# A helical minibinder against a Streptomyces GCN5 family acetyltransferase

The target is a GCN5 family acetyltransferase from Streptomyces, or possibly one domain of it: MHLDPMVFRFTASGPSADTAFTRHAAEDGDRPADPFARRADLTKVGRVTVVRDRSALGPVIAGYFNASAPSSVPYGAALDEDDADWLADRLIEEDAPCVRSGGAGALLLKPTGAEPTWLFFGWSTPRG

The starting design is a minibinder of 64 residues: SLLEEWRRRARELERELEELLESGRASPEEIEAAAARVKAAYRVIRVLRRIYYGSYDEDADDDV

Modelled complex:
Amino acid sequence: MHLDPMVFRFTASGPSADTAFTRHAAEDGDRPADPFARRADLTKVGRVTVVRDRSALGPVIAGYFNASAPSSVPYGAALDEDDADWLADRLIEEDAPCVRSGGAGALLLKPTGAEPTWLFFGWSTPRG
Amino acid sequence: SLLEEWRRRARELERELEELLESGRASPEEIEAAAARVKAAYRVIRVLRRIYYGSYDEDADDDV
Repeated sequence: MHLDPMVFRFTASGPSADTAFTRHAAEDGDRPADPFARRADLTKVGRVTVVRDRSALGPVIAGYFNASAPSSVPYGAALDEDDADWLADRLIEEDAPCVRSGGAGALLLKPTGAEPTWLFFGWSTPRG
Repeated sequence: SLLEEWRRRARELERELEELLESGRASPEEIEAAAARVKAAYRVIRVLRRIYYGSYDEDADDDV
């Protein structure tokens, strides 16, 4: 069987990125596979990497965040969803280490509830 | 391909944003507008990735 990887991208809540990912992957695994609308197999994701250093994406990204939030931004800060989407797409397009070799990247979002919310992204093989 | 064209456009828009940031003369509104255009281009790339990879999986001749 020859399977090309599929992109995945979702938000999930949990006290850590690992817990949030695992919880969501279990919930997704309980949903039936749909051969006409295939989804990435999240059980094949072997690690989750929290992306904290935005300057690693280059001077445009670092410059934008510095201009928007003077002095406070470069690491670990919670993001609005639009900024997080942009970073996730950049990391996917660059095949960054966080999404290579069966990994998922995670970005912390601004709080929307009692638990932290994370944006997960990466590649995995399609579900059956 | 359409995906490659939008990748080029996203790079062009990032260069425009970079130029505004480097000038030191852009207003916050100008910076946010340029960033919004970059974000919009990446949203198109996201849709096209889904189409290209989804269509590819439906034609799985190699499975048999």

## The site

The site lies mostly on helices of the target. Val60, Tyr64 and Trp86 offer nonpolar surface, while Asp83, Asp85, Asp89 and Glu93 form an acidic stretch interrupted by Arg90. Nearby strands contribute Arg9 and Trp123.

In the starting design, the binder's first helix sets Leu17, Glu18 and Leu21 against the nonpolar surface, and pairs Arg7 with target Glu93 and Glu14 with target Arg90. Its second helix lays Tyr42 on target Trp86 and runs Lys39, Arg46 and Arg49 along the acids.

All structures and changes in binding described here come from computation, and none has been measured at the bench. Each round mutates the binder, starting from the best design so far.

## Round 1: Glu14Tyr

Predicted affinity falls with Glu14Tyr, and the starting design stays. On the first helix, Glu14 lies against target Arg90 and forms a salt bridge with it. Tyrosine has no charge to offer in return, a likely cause of the loss, although the variant cannot be placed reliably on the target.

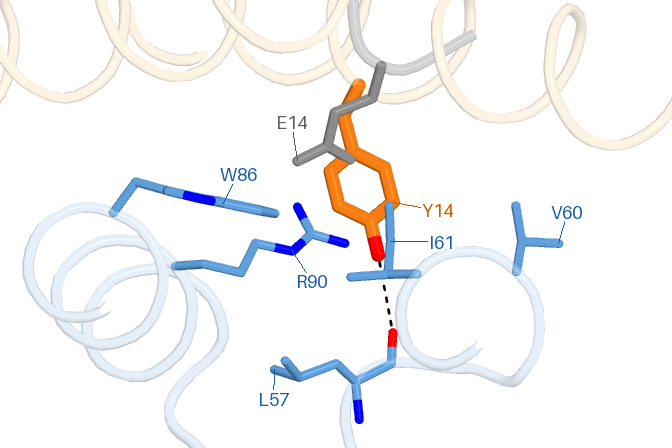
Glu14Tyr near target Val60, Trp86 and Arg90, with the old side chain in gray, the new one in orange and target residues in blue. In every panel, a dashed line is a polar contact in that particular model; the discussion ignores those that don't recur across predictions.

## Round 2: Glu18Leu

Glu18Leu is expected to enhance affinity and is carried forward. Glu18, on the first helix, rests against target Val60, whereas leucine covers both Val60 and Pro59. These nonpolar residues cannot compensate a carboxylate for lost water, so a hydrocarbon side chain plausibly suits them better. Binder Glu14 also gains contact with target Val60 and a hydrogen bond to Trp86.

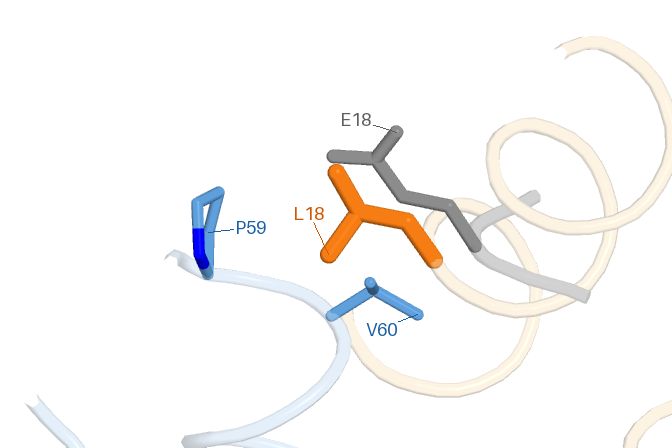
Glu18Leu beside target Pro59 and Val60.

## Round 3: Arg46Lys + Arg49Ile

With Arg46Lys + Arg49Ile, predicted binding is much weaker, and both second-helix arginines stay. Lys46 loses the salt bridge to target Asp89 yet remains near the like charge of target Arg9. Arg49 bridges to target Asp89 and Glu93 and lies against Ile92 and Trp123, while isoleucine finds no lasting partner. Detachment from the acidic stretch probably explains the result, though each mutation's share is unknown.

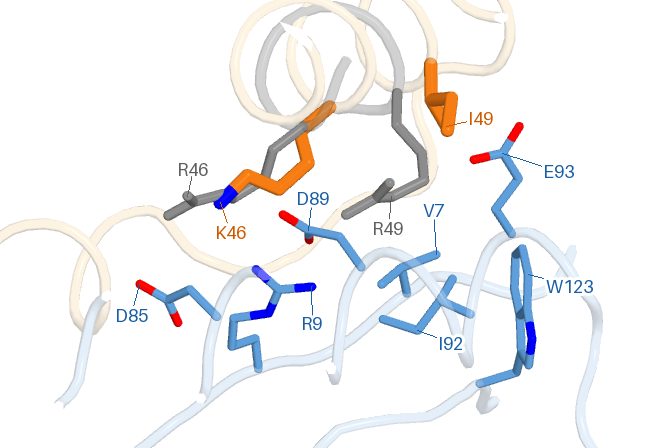
Arg46Lys + Arg49Ile with target Arg9, Asp89, Ile92, Glu93 and Trp123.

## Round 4: Tyr42Lys

Tyr42Lys sharply decreases predicted affinity and is dropped. Tyr42 sits midway along the second helix, against target Trp86, Asp89 and Arg90. No dependable placement emerges for the variant. Lysine might seem a match for target Asp89, but it presumably lacks the ring's broad packing surface and brings positive charge near Arg90.

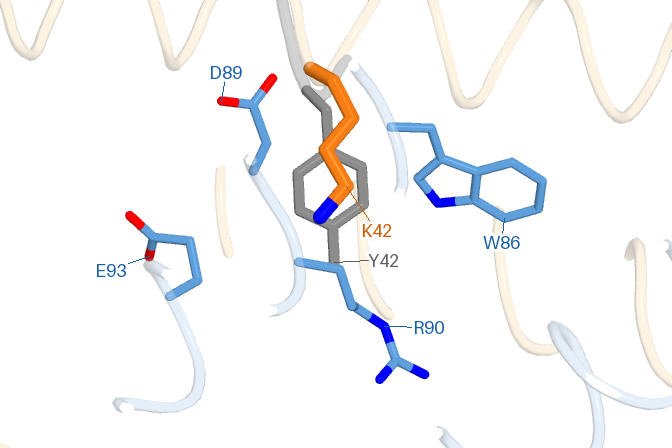
Tyr42Lys, laid onto the earlier design's pose, with target Trp86, Asp89 and Arg90.

## Round 5: Ile31Met

The Ile31Met variant is expected to be a weaker binder and is set aside. Near the start of the second helix, Ile31 contacts target Tyr64, and the longer methionine reaches Ala67 as well. Farther along, binder Arg46 loses its salt bridge to target Asp89 and settles against Arg9. That distant change may contribute, since the local contacts do not explain the decline.

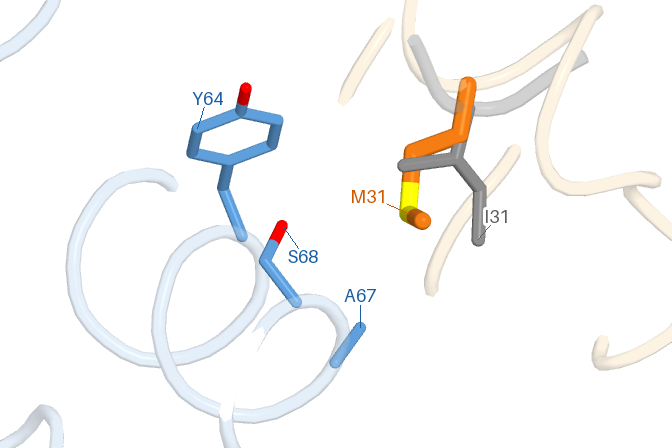
Ile31Met beside target Tyr64, Ala67 and Ser68.

## Round 6: Glu14Gln + Arg46Glu

Predicted affinity falls steeply with Glu14Gln + Arg46Glu, so neither is kept. Glutamine removes the charge that pairs Glu14 with target Arg90, and glutamate puts an acid where Arg46 pairs with target Asp89. Either could spoil the charge match, but the modelled complex is too uncertain to show new contacts.

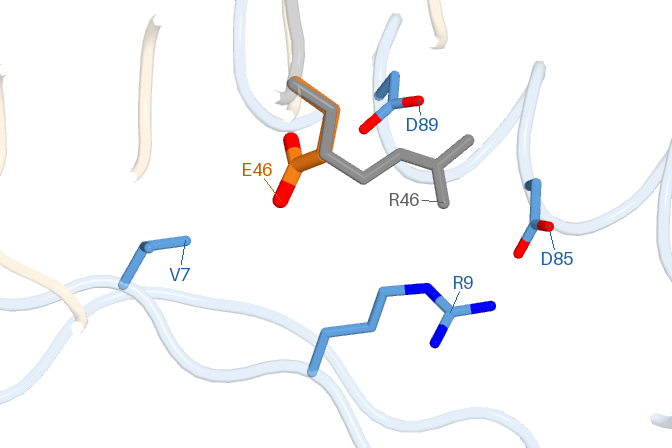
Arg46Glu, overlaid on the earlier pose, with target Arg9, Asp85 and Asp89.

## Round 7: Glu14Trp + Tyr56Asp

Glu14Trp + Tyr56Asp is expected to reduce affinity greatly and is discarded. Tryptophan cannot reproduce the salt bridge from Glu14 to target Arg90 or its hydrogen bond with Trp86. On the binder's third helix, aspartate replaces a ring that leans on target Ala37. The variant's position is unresolved, and the two effects cannot be separated.

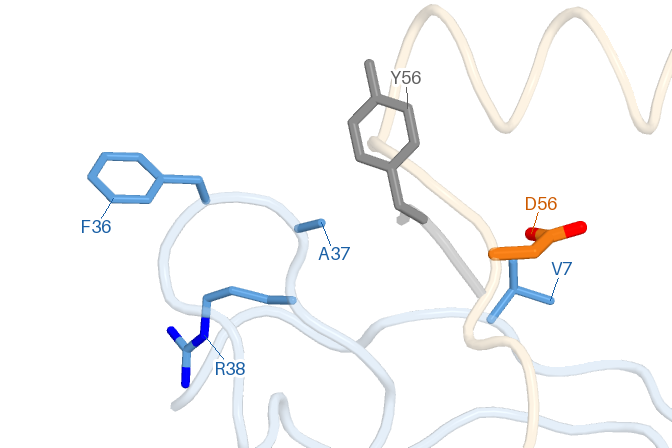
Tyr56Asp, overlaid on the earlier pose, with target Phe36, Ala37 and Arg38.

## Round 8: Lys39Phe + Tyr53Phe

Lys39Phe + Tyr53Phe makes predicted binding far weaker, leaving the best design so far unchanged. Lys39 lies along target Asp82, Asp83 and Trp86, forming a salt bridge with Asp83, while Tyr53 meets target Trp123. The variant has no trustworthy placement. Losing a positive charge among acids seems more disruptive than losing a hydroxyl, but neither mutation is tested alone.

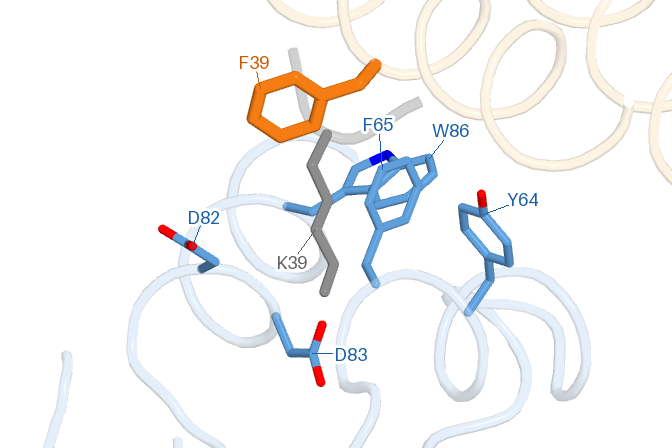
Lys39Phe among target Tyr64, Asp82, Asp83 and Trp86.

## Round 9: Arg49Tyr + Asp57Ala

Predicted affinity decreases with Arg49Tyr + Asp57Ala, and the pair is dropped. Tyr49 keeps contact with target Trp123 but gives up Ile92 and the salt bridges to Asp89 and Glu93. On the third helix, Asp57 only grazes target Val7, Phe8 and Arg9, and alanine makes no persistent contact. The lost salt bridges are the likelier cause, as a ring replaces only part of what arginine does here.

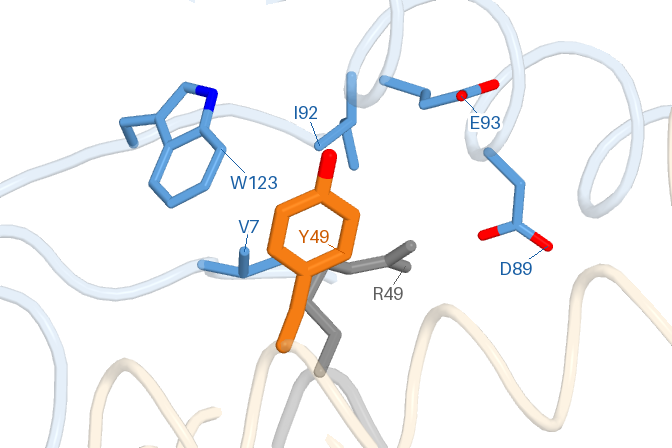
Arg49Tyr with target Asp89, Ile92, Glu93 and Trp123.

## Round 10: Glu5Leu + Ser55Pro

Predicted affinity rises with Glu5Leu + Ser55Pro, and both join Leu18 in the best design so far. Position 5, on the first helix, has no stable target contact before or after. In the loop following the second helix, Ser55 brushes target Met6 and Val7, and proline extends this light contact to Arg38 and Arg39.

Elsewhere, binder Arg7, Arg46 and Arg49 gain packing against target Glu93, Arg9 and Val7, respectively. Proline may stiffen the loop and leucine may stabilize the helix, but the contacts establish neither explanation.

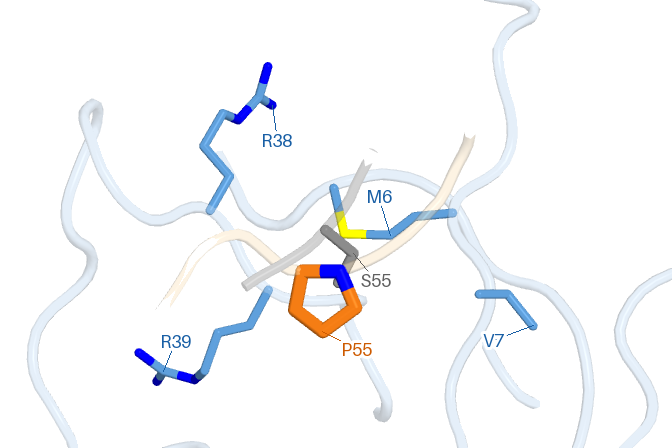
Ser55Pro near target Met6, Val7, Arg38 and Arg39.

## Round 11: Leu18Val + Arg50Glu

The Leu18Val + Arg50Glu variant is expected to be a much weaker binder and is not retained. The shorter valine holds target Val60 but trades Pro59 for Ile61, and Glu50 loses the arginine's faint contact with target Val7. The whole binder shifts, breaking the hydrogen bond from Glu14 to target Trp86 and bringing binder Arg11 near the like charge of target Arg90. Valine's lower helix propensity and the extra acid on a helix facing an acidic surface could both contribute.

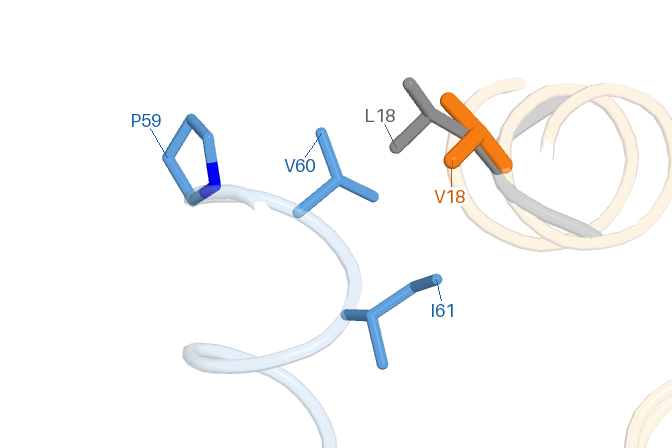
Leu18Val beside target Pro59, Val60 and Ile61.

## Round 12: Lys39Glu + Tyr42Trp

Lys39Glu + Tyr42Trp brings a large fall in predicted affinity, and neither is adopted. Lys39 now forms salt bridges with target Asp82 and Asp83, which would probably repel glutamate. Tryptophan may also be too bulky for the place Tyr42 occupies against target Trp86, Asp89 and Arg90. Without a reliable model of the complex, both remain conjectures.

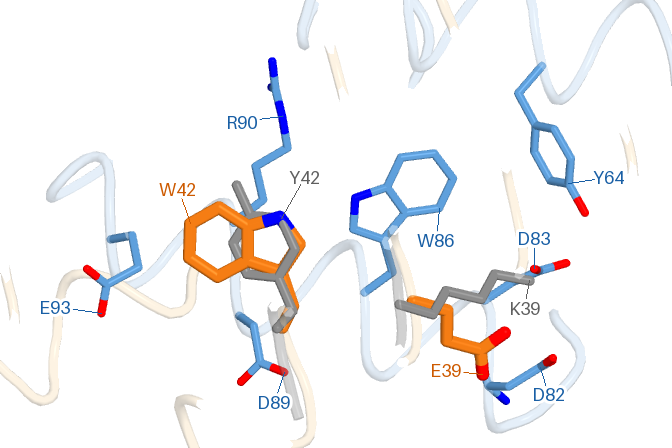
Lys39Glu + Tyr42Trp, overlaid on the earlier pose, with target Asp82, Asp83, Trp86, Asp89 and Arg90.

## Round 13: Glu14Tyr + Lys39Tyr

Predicted binding is far weaker with Glu14Tyr + Lys39Tyr, so the charged residues stay. Neutral rings can replace neither the salt bridge from Glu14 to target Arg90 nor those from Lys39 to target Asp82 and Asp83, and the variant finds no convincing position. Glu14Tyr is unfavorable alone in round 1, and the second tyrosine may compound the loss.

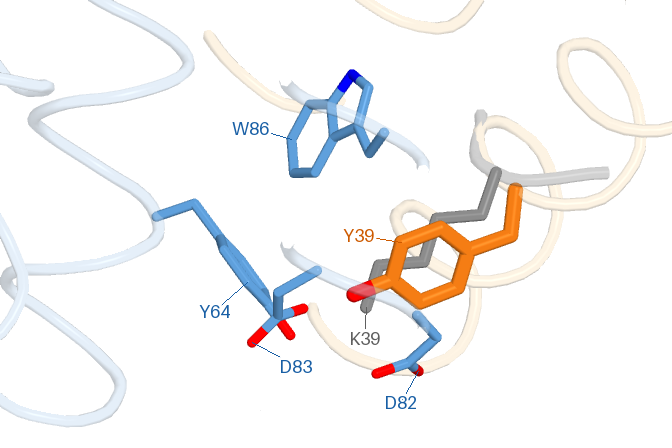
Lys39Tyr, overlaid on the earlier pose, with target Tyr64, Asp82, Asp83 and Trp86.

## Round 14: Arg7Tyr + Glu32Val

Arg7Tyr + Glu32Val is expected to reduce affinity substantially and is left behind. Arg7 forms a salt bridge with target Glu93, and Glu32, on the second helix, hydrogen-bonds to target Tyr64. The replacements cannot make those same interactions, which may loosen both ends of the interface, though where the variant sits is unclear.

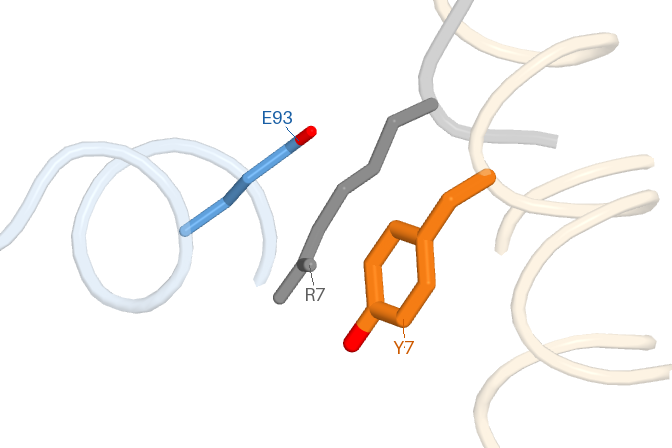
Arg7Tyr with target Glu93.

## Round 15: Leu18Gln + Pro55Ser

With Leu18Gln + Pro55Ser, predicted affinity decreases, and leucine and proline remain. Gln18 touches target Val60 but misses Pro59, as the original glutamate does. Ser55 retains only glancing contact with target Met6 and Arg38. The result fits a preference for leucine at position 18, but the reverted loop may share responsibility.

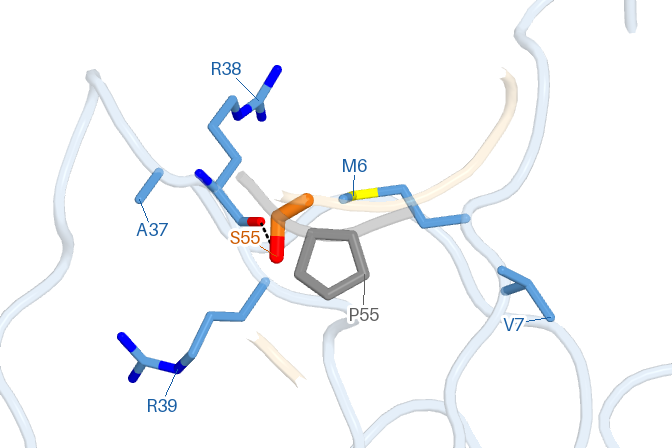
Pro55Ser near target Met6, Val7, Arg38 and Arg39.

## Round 16: Ile31Trp + Tyr52Lys

Ile31Trp + Tyr52Lys makes predicted binding stronger, and both are carried forward. Where isoleucine meets only target Tyr64, tryptophan spreads across Tyr64, Ala67 and Ser68. Neither residue at position 52, late in the second helix, holds on to the target. Binder Glu32 loses its contact with target Tyr64, while binder Glu14 and Tyr53 gain packing against target Trp86 and Val7, respectively.

Methionine also reaches target Ala67 in round 5, so reach alone seems insufficient. The broad, rigid indole may fit this surface better, though an indirect contribution from Lys52 cannot be excluded.

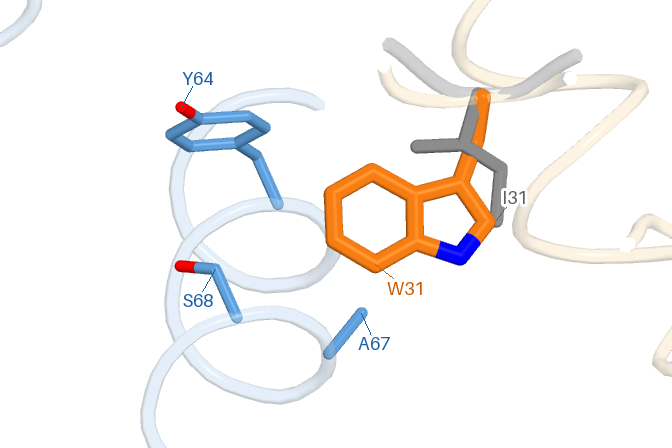
Ile31Trp beside target Tyr64, Ala67 and Ser68.

## Round 17: Arg7His + Arg46Trp

Predicted affinity falls sharply with Arg7His + Arg46Trp, and both arginines are retained. Arg7 pairs with target Glu93, and Arg46 with target Asp85 and Asp89. Histidine is shorter and mostly neutral, and tryptophan is uncharged, so those salt bridges are probably lost. The variant's own contacts cannot be assigned with confidence.

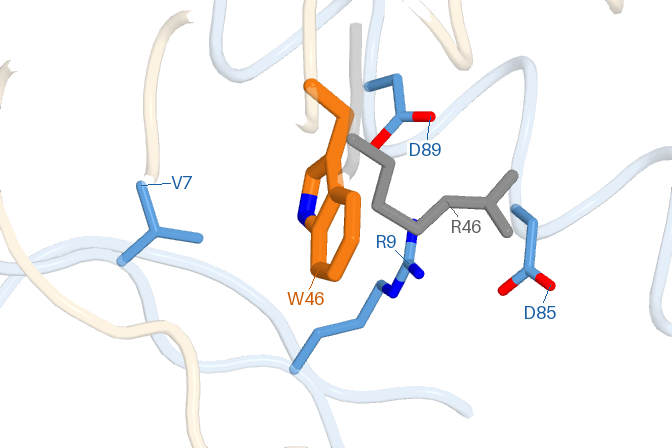
Arg46Trp, overlaid on the earlier pose, with target Arg9, Asp85 and Asp89.

## Round 18: Leu17Ile

The Leu17Ile variant is expected to be a far weaker binder and is dropped. Both isomers contact target Val60 and Trp86 from the first helix. However, binder Glu14 loses its hydrogen bond and packing with target Trp86, and binder Leu21 parts from target Tyr64. Branching next to the backbone may alter how the helix sits, and new contacts from binder Pro55 and Tyr56 apparently do not compensate.

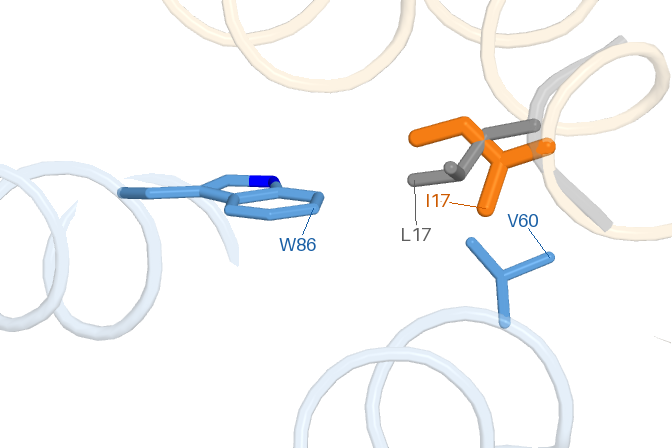
Leu17Ile with target Val60 and Trp86.

## The final design

The best design overall comes from round 16 and carries Glu5Leu + Glu18Leu + Ile31Trp + Tyr52Lys + Ser55Pro. Its predicted binding is much stronger than that of the starting design, and its interface is modelled with confidence.

Final sequence: SLLELWRRRARELERELLELLESGRASPEEWEAAAARVKAAYRVIRVLRRIKYGPYDEDADDDV

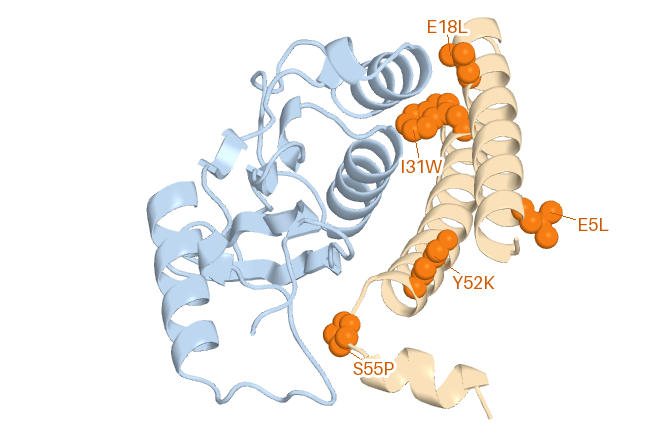
The final complex, with the target in pale blue, the binder in pale orange and side chains that differ from the start as orange spheres.

## What this target wants from a binder

The predictions favor closely fitted packing over target Pro59, Val60, Tyr64 and Trp86. Single mutations support leucine at binder positions 17 and 18 and tyrosine at 42, with Leu21, Ala35 and Val38 completing the modelled surface. Tryptophan at 31 and proline at 55 belong to the favored design, although each arrives with a second mutation.

Around that surface, the predictions favor complementary charges: binder Glu14 opposite target Arg90, and binder Arg7, Lys39, Arg46 and Arg49 along the target's acids from Asp82 to Glu93. The evidence for these basic residues comes from paired mutations, so it supports the pattern more firmly than any one position.

The changes to avoid, by the same predictions, are replacing these salt-bridging residues with aromatic rings, reversing their charges, and putting charge at positions 18 or 42. Even a conservative exchange deserves caution where the packing is close, as isoleucine at position 17 carries a large predicted cost in affinity.